The target is the alkaline-shock protein of Candidatus Desantisbacteria.

Target sequence: MLERNELGVVKISRQVIAGIASRSAREIKGVQGIGGGFLNRMGHIFGIDSFQSVKSEILTNGEVIVSIPIIIEYGKEVSSMAQEVQEKIRKDIEELTGLEVARVDVRVEEVK

Starting binder sequence: HSPEYMSPEELDEYYSITYRSIAEGGREIAEKIESEEKRRLFLRLVAEELEKLVEEYERRRAQ

Every structure and binding verdict here comes from computation, not measurement.

## Variant 1: p.Ser2Tyr

The p.Ser2Tyr variant and its parent sequence, the starting binder, are predicted to bind about equally: true or false?

True, the predictions are comparable. The binder's Ser2, in a loop, grazes target Tyr74. With tyrosine the binder shifts, and the ring only brushes target Val78 and Val108. One marginal contact seems to replace another, and the change is not kept.

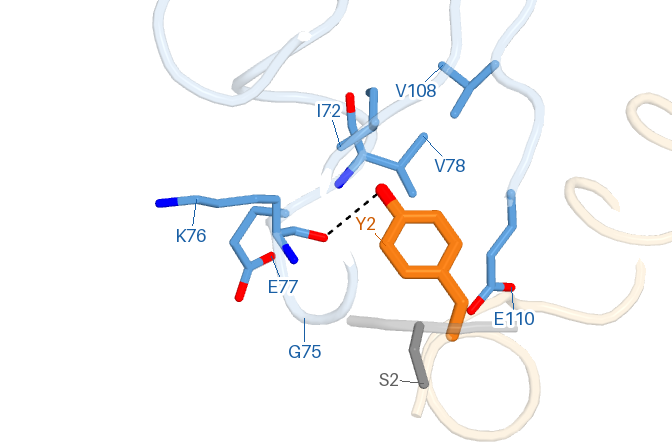
The p.Ser2Tyr change near target Val78 and Val108, with the old side chain gray, the new one orange and target residues blue. Here and below, any dashes link polar atoms that lie close in one sampled model; only those that persist from model to model count as bonds in the text.

## Variant 2: p.Glu49Leu

Would p.Glu49Leu loosen the binder's grip on the target?

Yes, its predicted grip loosens. Glu49, in the binder's second helix, rests against target Phe38. Leucine might seem a natural partner for that ring, but the variant has no reliable placement, so its contacts cannot explain the loss. Glu49 stays.

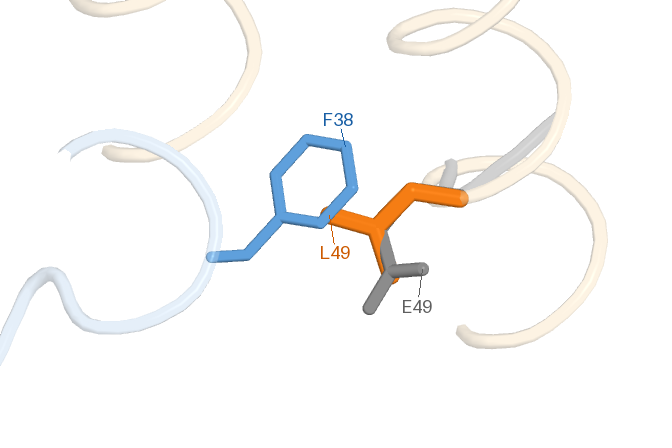
The p.Glu49Leu variant overlaid on the parent's pose, beside target Phe38.

## Variant 3: p.Tyr14Phe

Following p.Tyr14Phe, how does the binder compare with the parent sequence?

It is predicted to bind comparably. Tyr14, in the binder's first helix, lies against target Glu109 and hydrogen-bonds to its backbone. Phenylalanine lacks the hydroxyl and makes no lasting contact. Since so little follows from this, the tyrosine's contacts may bring little net benefit. The change is not adopted.

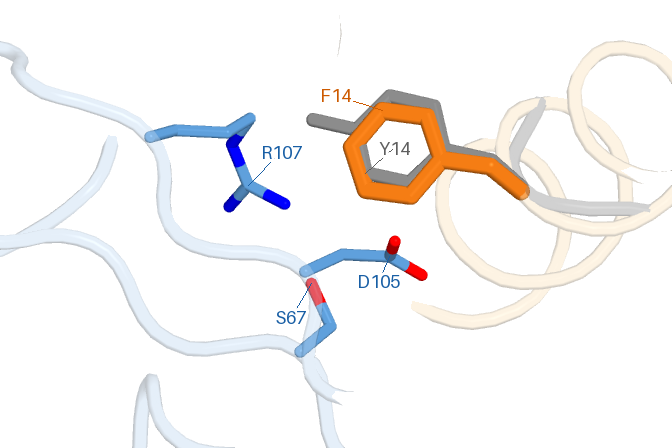
The p.Tyr14Phe change near target Ser67, Asp105 and Arg107, with the parent overlaid on the new pose.

## Variant 4: p.Tyr14Ile

Is it true that p.Tyr14Ile leaves predicted binding about the same?

No, the variant is predicted to bind better. The binder trades tyrosine's hydrogen bond to target Glu109 for isoleucine packing against target Val108. A compact, branched hydrocarbon probably suits this spot better than either ring. This variant becomes the parent sequence.

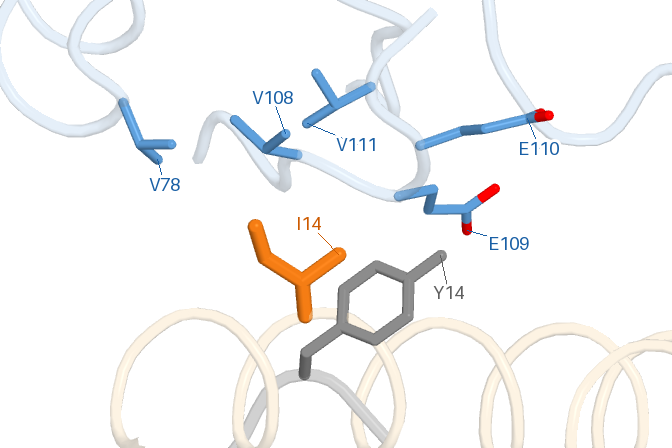
The p.Tyr14Ile change among target Val78, Val108 and Glu109.

## Variant 5: p.Ile33Phe

Would a binder carrying p.Ile33Phe lose grip?

Yes, its modelled grip is far weaker. Ile33, in the loop between the binder's helices, nestles against target Phe46 and Ile48. With phenylalanine, no dependable complex emerges, suggesting that shape matters here as well as hydrophobicity. The change is dropped.

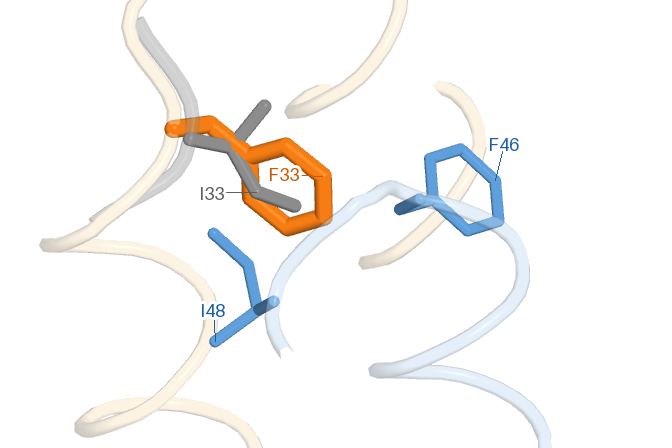
The p.Ile33Phe variant on the parent's pose, beside target Phe46 and Ile48.

## Variant 6: p.Gly25Leu

After p.Gly25Leu, how does binding compare with that of the parent sequence?

It is predicted to be far worse. Gly25, in the binder's first helix, only skims target Leu39 and Phe51, and the leucine variant's position is uncertain. Having no side chain may be what lets this helix approach closely. Gly25 stays.

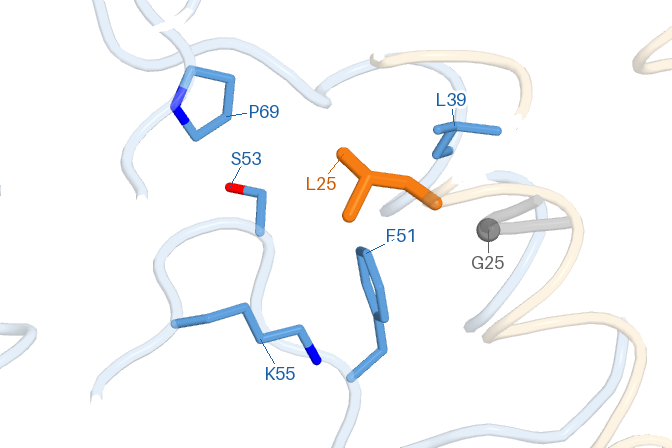
The p.Gly25Leu change near target Leu39, Phe51 and Lys55.

## Variant 7: p.Ile29Leu

The p.Ile29Leu variant matches the parent sequence in predicted binding: true or false?

False, it is predicted to bind worse. The binder's Ile29, on the first helix, fits among target Leu39, Gly43, Ile48 and Phe51. Leucine is the same size but branches farther from the backbone, and gives no trustworthy arrangement. The patch appears sensitive to branching, and Ile29 is retained.

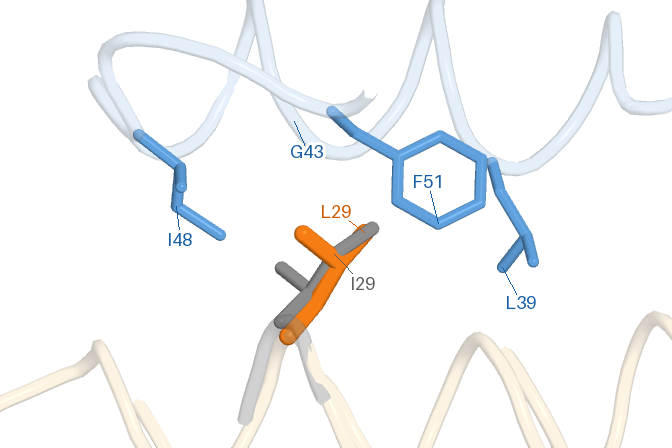
The p.Ile29Leu change among target Leu39, Gly43, Ile48 and Phe51.

## Variant 8: p.Ile33Trp

If the p.Ile33Trp variant were made, would its hold weaken?

Yes, the prediction is for a much weaker hold. Isoleucine seats the binder's loop against target Phe46 and Ile48, whereas the tryptophan variant cannot be placed reliably. Its broad double ring probably cannot reproduce that fit. The parent sequence stands.

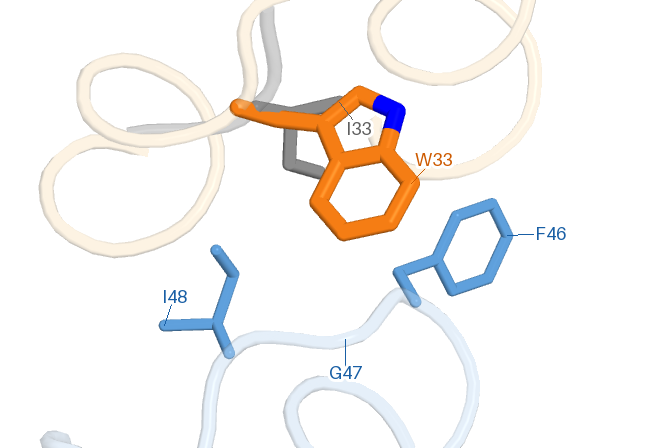
The p.Ile33Trp variant on the parent's pose, near target Phe46, Gly47 and Ile48.

## Variant 9: p.Glu10Arg

With p.Glu10Arg, how does the binder fare against the parent sequence?

Its predicted binding is worse. Glu10, on the binder's first helix, just reaches target Val78, and arginine leaves the bound position unresolved. Losing the acidic group may matter, though so faint a contact does not show why. The change is discarded.

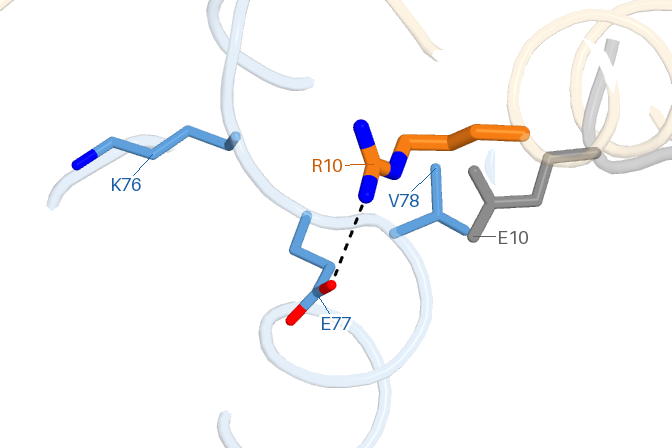
The p.Glu10Arg change near target Lys76, Glu77 and Val78.

## Variant 10: p.Phe42Tyr

True or false: p.Phe42Tyr makes little difference to predicted binding?

False, computed binding is far worse. Phe42, on the binder's second helix, presses against target Met42 and Phe46. Tyrosine adds only a hydroxyl, yet no convincing complex results. Burying a polar group without a partner is costly, and that may happen here. The binder keeps Phe42.

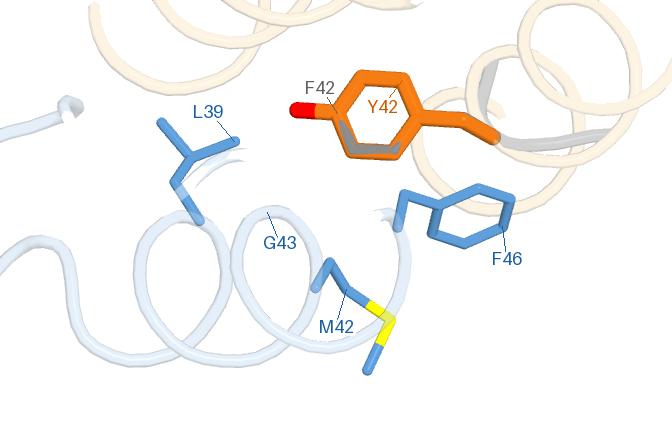
The p.Phe42Tyr variant on the parent's pose, near target Leu39, Met42 and Phe46.

## Variant 11: p.Met6Phe

Would p.Met6Phe cost the binder some grip?

Yes, its expected grip loosens. Met6, in the binder's opening loop, lies against target Val78 and Val111. With phenylalanine the binder moves, and the ring meets target Arg103 instead. Flexible methionine may conform to the valines better than a rigid ring, and it stays.

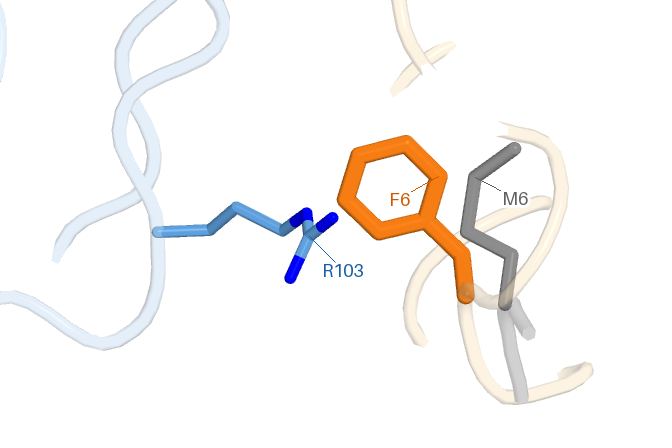
The p.Met6Phe change beside target Arg103, with the parent overlaid on the new pose.

## Variant 12: p.Phe42Gln

Following p.Phe42Gln, how does the binder measure up to the parent sequence?

It is predicted to bind far worse. The binder's ring meets target Met42 and Phe46 in the parent, while glutamine yields no well-defined placement. Together with the tyrosine result, this suggests that the patch tolerates polar groups poorly. The change is set aside.

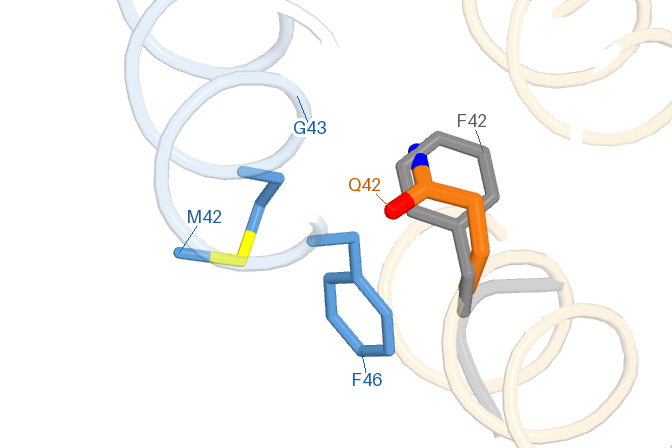
The p.Phe42Gln variant on the parent's pose, near target Met42, Gly43 and Phe46.

## Variant 13: p.Glu10Met

The p.Glu10Met variant and the parent sequence are predicted to bind about equally: true or false?

False, modelled binding is far worse. The binder's Glu10 hardly meets target Val78, and although methionine could in principle pack there, no reliable complex appears. As with arginine, the missing carboxylate is a possible cause. The parent sequence is unchanged.

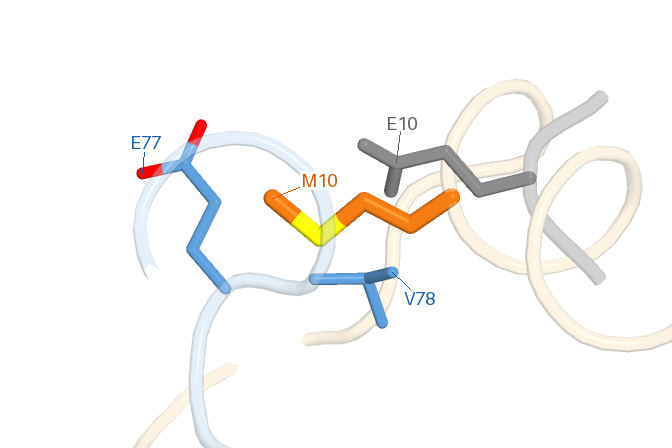
The p.Glu10Met change near target Glu77 and Val78.

## Variant 14: p.Ile33Tyr

Would the binder's hold slacken with p.Ile33Tyr?

Yes, it is predicted to slacken greatly. The packing of binder Ile33 against target Phe46 and Ile48 gives way to an uncertain arrangement. Tyrosine fares like the other aromatics, again pointing to a need for isoleucine's particular fit. The change is not kept.

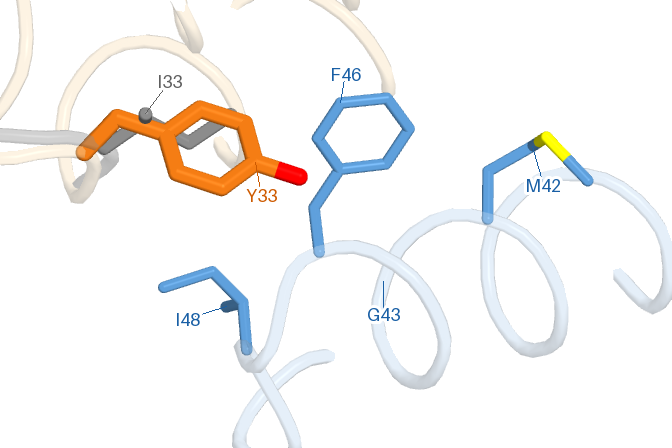
The p.Ile33Tyr change near target Met42, Phe46 and Ile48.

## Variant 15: p.Glu10Asp

After p.Glu10Asp, how does the binder compare with the parent sequence?

It is predicted to bind far better. Where glutamate only grazes target Val78, the binder's Asp10 packs against it and hydrogen-bonds to its backbone. Aspartate is one carbon shorter, which probably positions the carboxylate to accept that bond. Nearby, binder Met6 gains contact with target Tyr74 and Gly75, and binder Ile14 with target Glu110. This variant becomes the parent sequence.

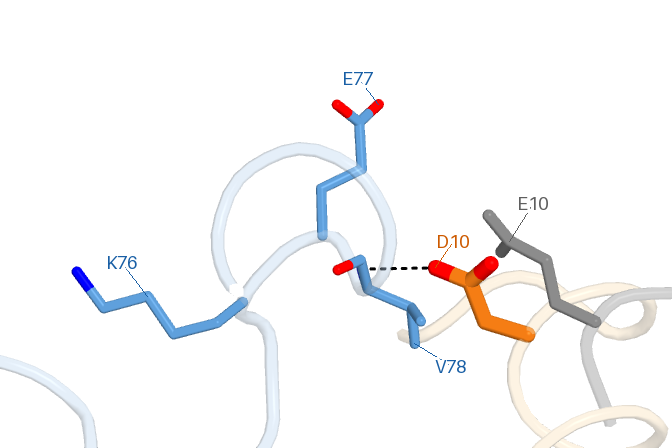
The p.Glu10Asp change near target Lys76, Glu77 and Val78.

## Variant 16: p.Ile33Gln

Is it true that p.Ile33Gln leaves predicted binding roughly level?

No, predicted binding falls sharply. The binder's Ile33 offers hydrocarbon to target Phe46 and Ile48; glutamine offers a polar amide and gives no dependable placement. Bulk alone therefore seems not to explain the losses here, and both shape and nonpolar character probably count. Ile33 stays.

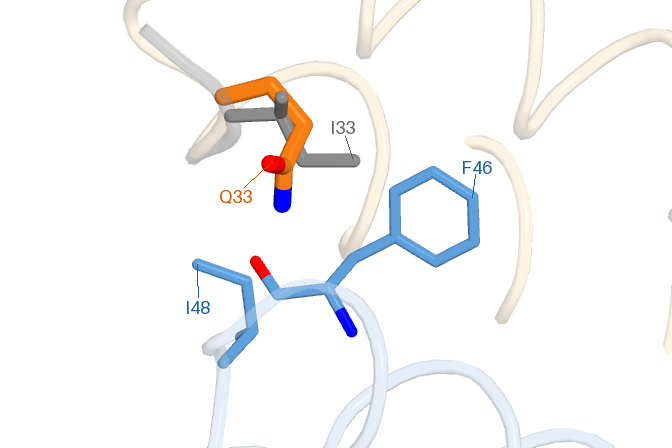
The p.Ile33Gln variant on the parent's pose, beside target Phe46 and Ile48.

## Variant 17: p.Leu45Val

If the p.Leu45Val variant were made, would it lose grip?

No, its predicted grip tightens. Leu45, on the binder's second helix, touches target Phe46, whereas valine meets target Phe38 and Met42. Binder Lys38 also loses contact with target Phe46. The smaller side chain may let the helix settle more snugly on this hydrophobic surface. This variant becomes the parent sequence.

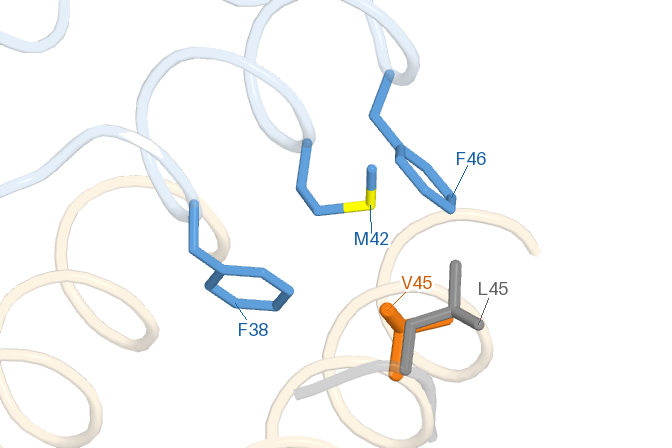
The p.Leu45Val change among target Phe38, Met42 and Phe46.

## Variant 18: p.Ser21Glu

Following p.Ser21Glu, how does binding compare with that of the parent sequence?

It is predicted to be far worse. Ser21, on the binder's first helix, hydrogen-bonds to target Glu109, while glutamate forms a salt bridge with target Arg107 instead. Meanwhile, binder Ile17 loses its packing against that arginine, and binder Asp10 loses its bond to target Val78. These losses apparently outweigh the new ion pair, and Ser21 stays.

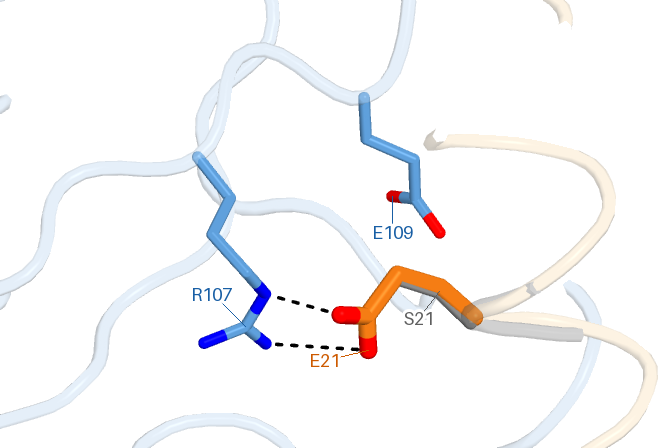
The p.Ser21Glu change near target Arg107 and Glu109.

## What the target wants

The best design combines p.Glu10Asp, p.Tyr14Ile and p.Leu45Val. Its interface is modelled with confidence, and it is predicted to bind far better than the starting binder.

Final binder sequence: HSPEYMSPEDLDEIYSITYRSIAEGGREIAEKIESEEKRRLFLRVVAEELEKLVEEYERRRAQ

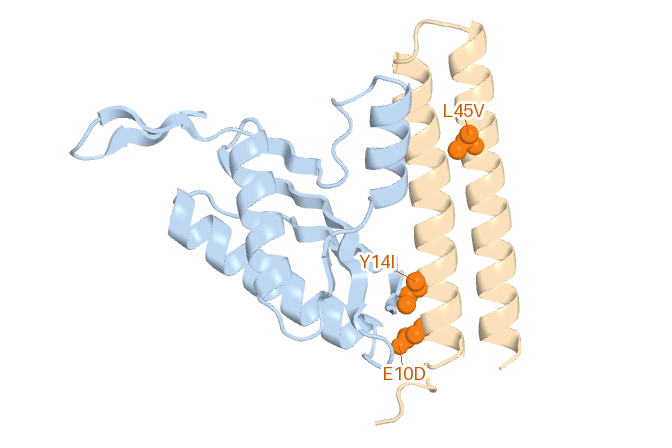
The final complex, with the target pale blue, the binder pale orange and the changed side chains as orange spheres.

Around target Val78 and Arg107 to Val111, the predictions favor a binder with flexible methionine at 6, short acidic aspartate at 10 and branched isoleucine at 14. They also favor small polar serine at 21, which bonds to target Glu109 while binder Ile17 rests on target Arg107.

Against the hydrophobic surface from target Phe38 to Phe51, they favor a binder with glycine at 25, isoleucines at 29 and 33, phenylalanine at 42 and compact valine at 45, along with glutamate over leucine at 49. Binder Glu28 forms a salt bridge with target Lys55, though no variant tests its worth.

The predictions disfavor bulk at binder position 25, altered branching at 29, rings at 6 or 33, polar groups at 33 or 42, loss of the acid at 10, and a salt bridge at 21 that comes at the expense of existing contacts.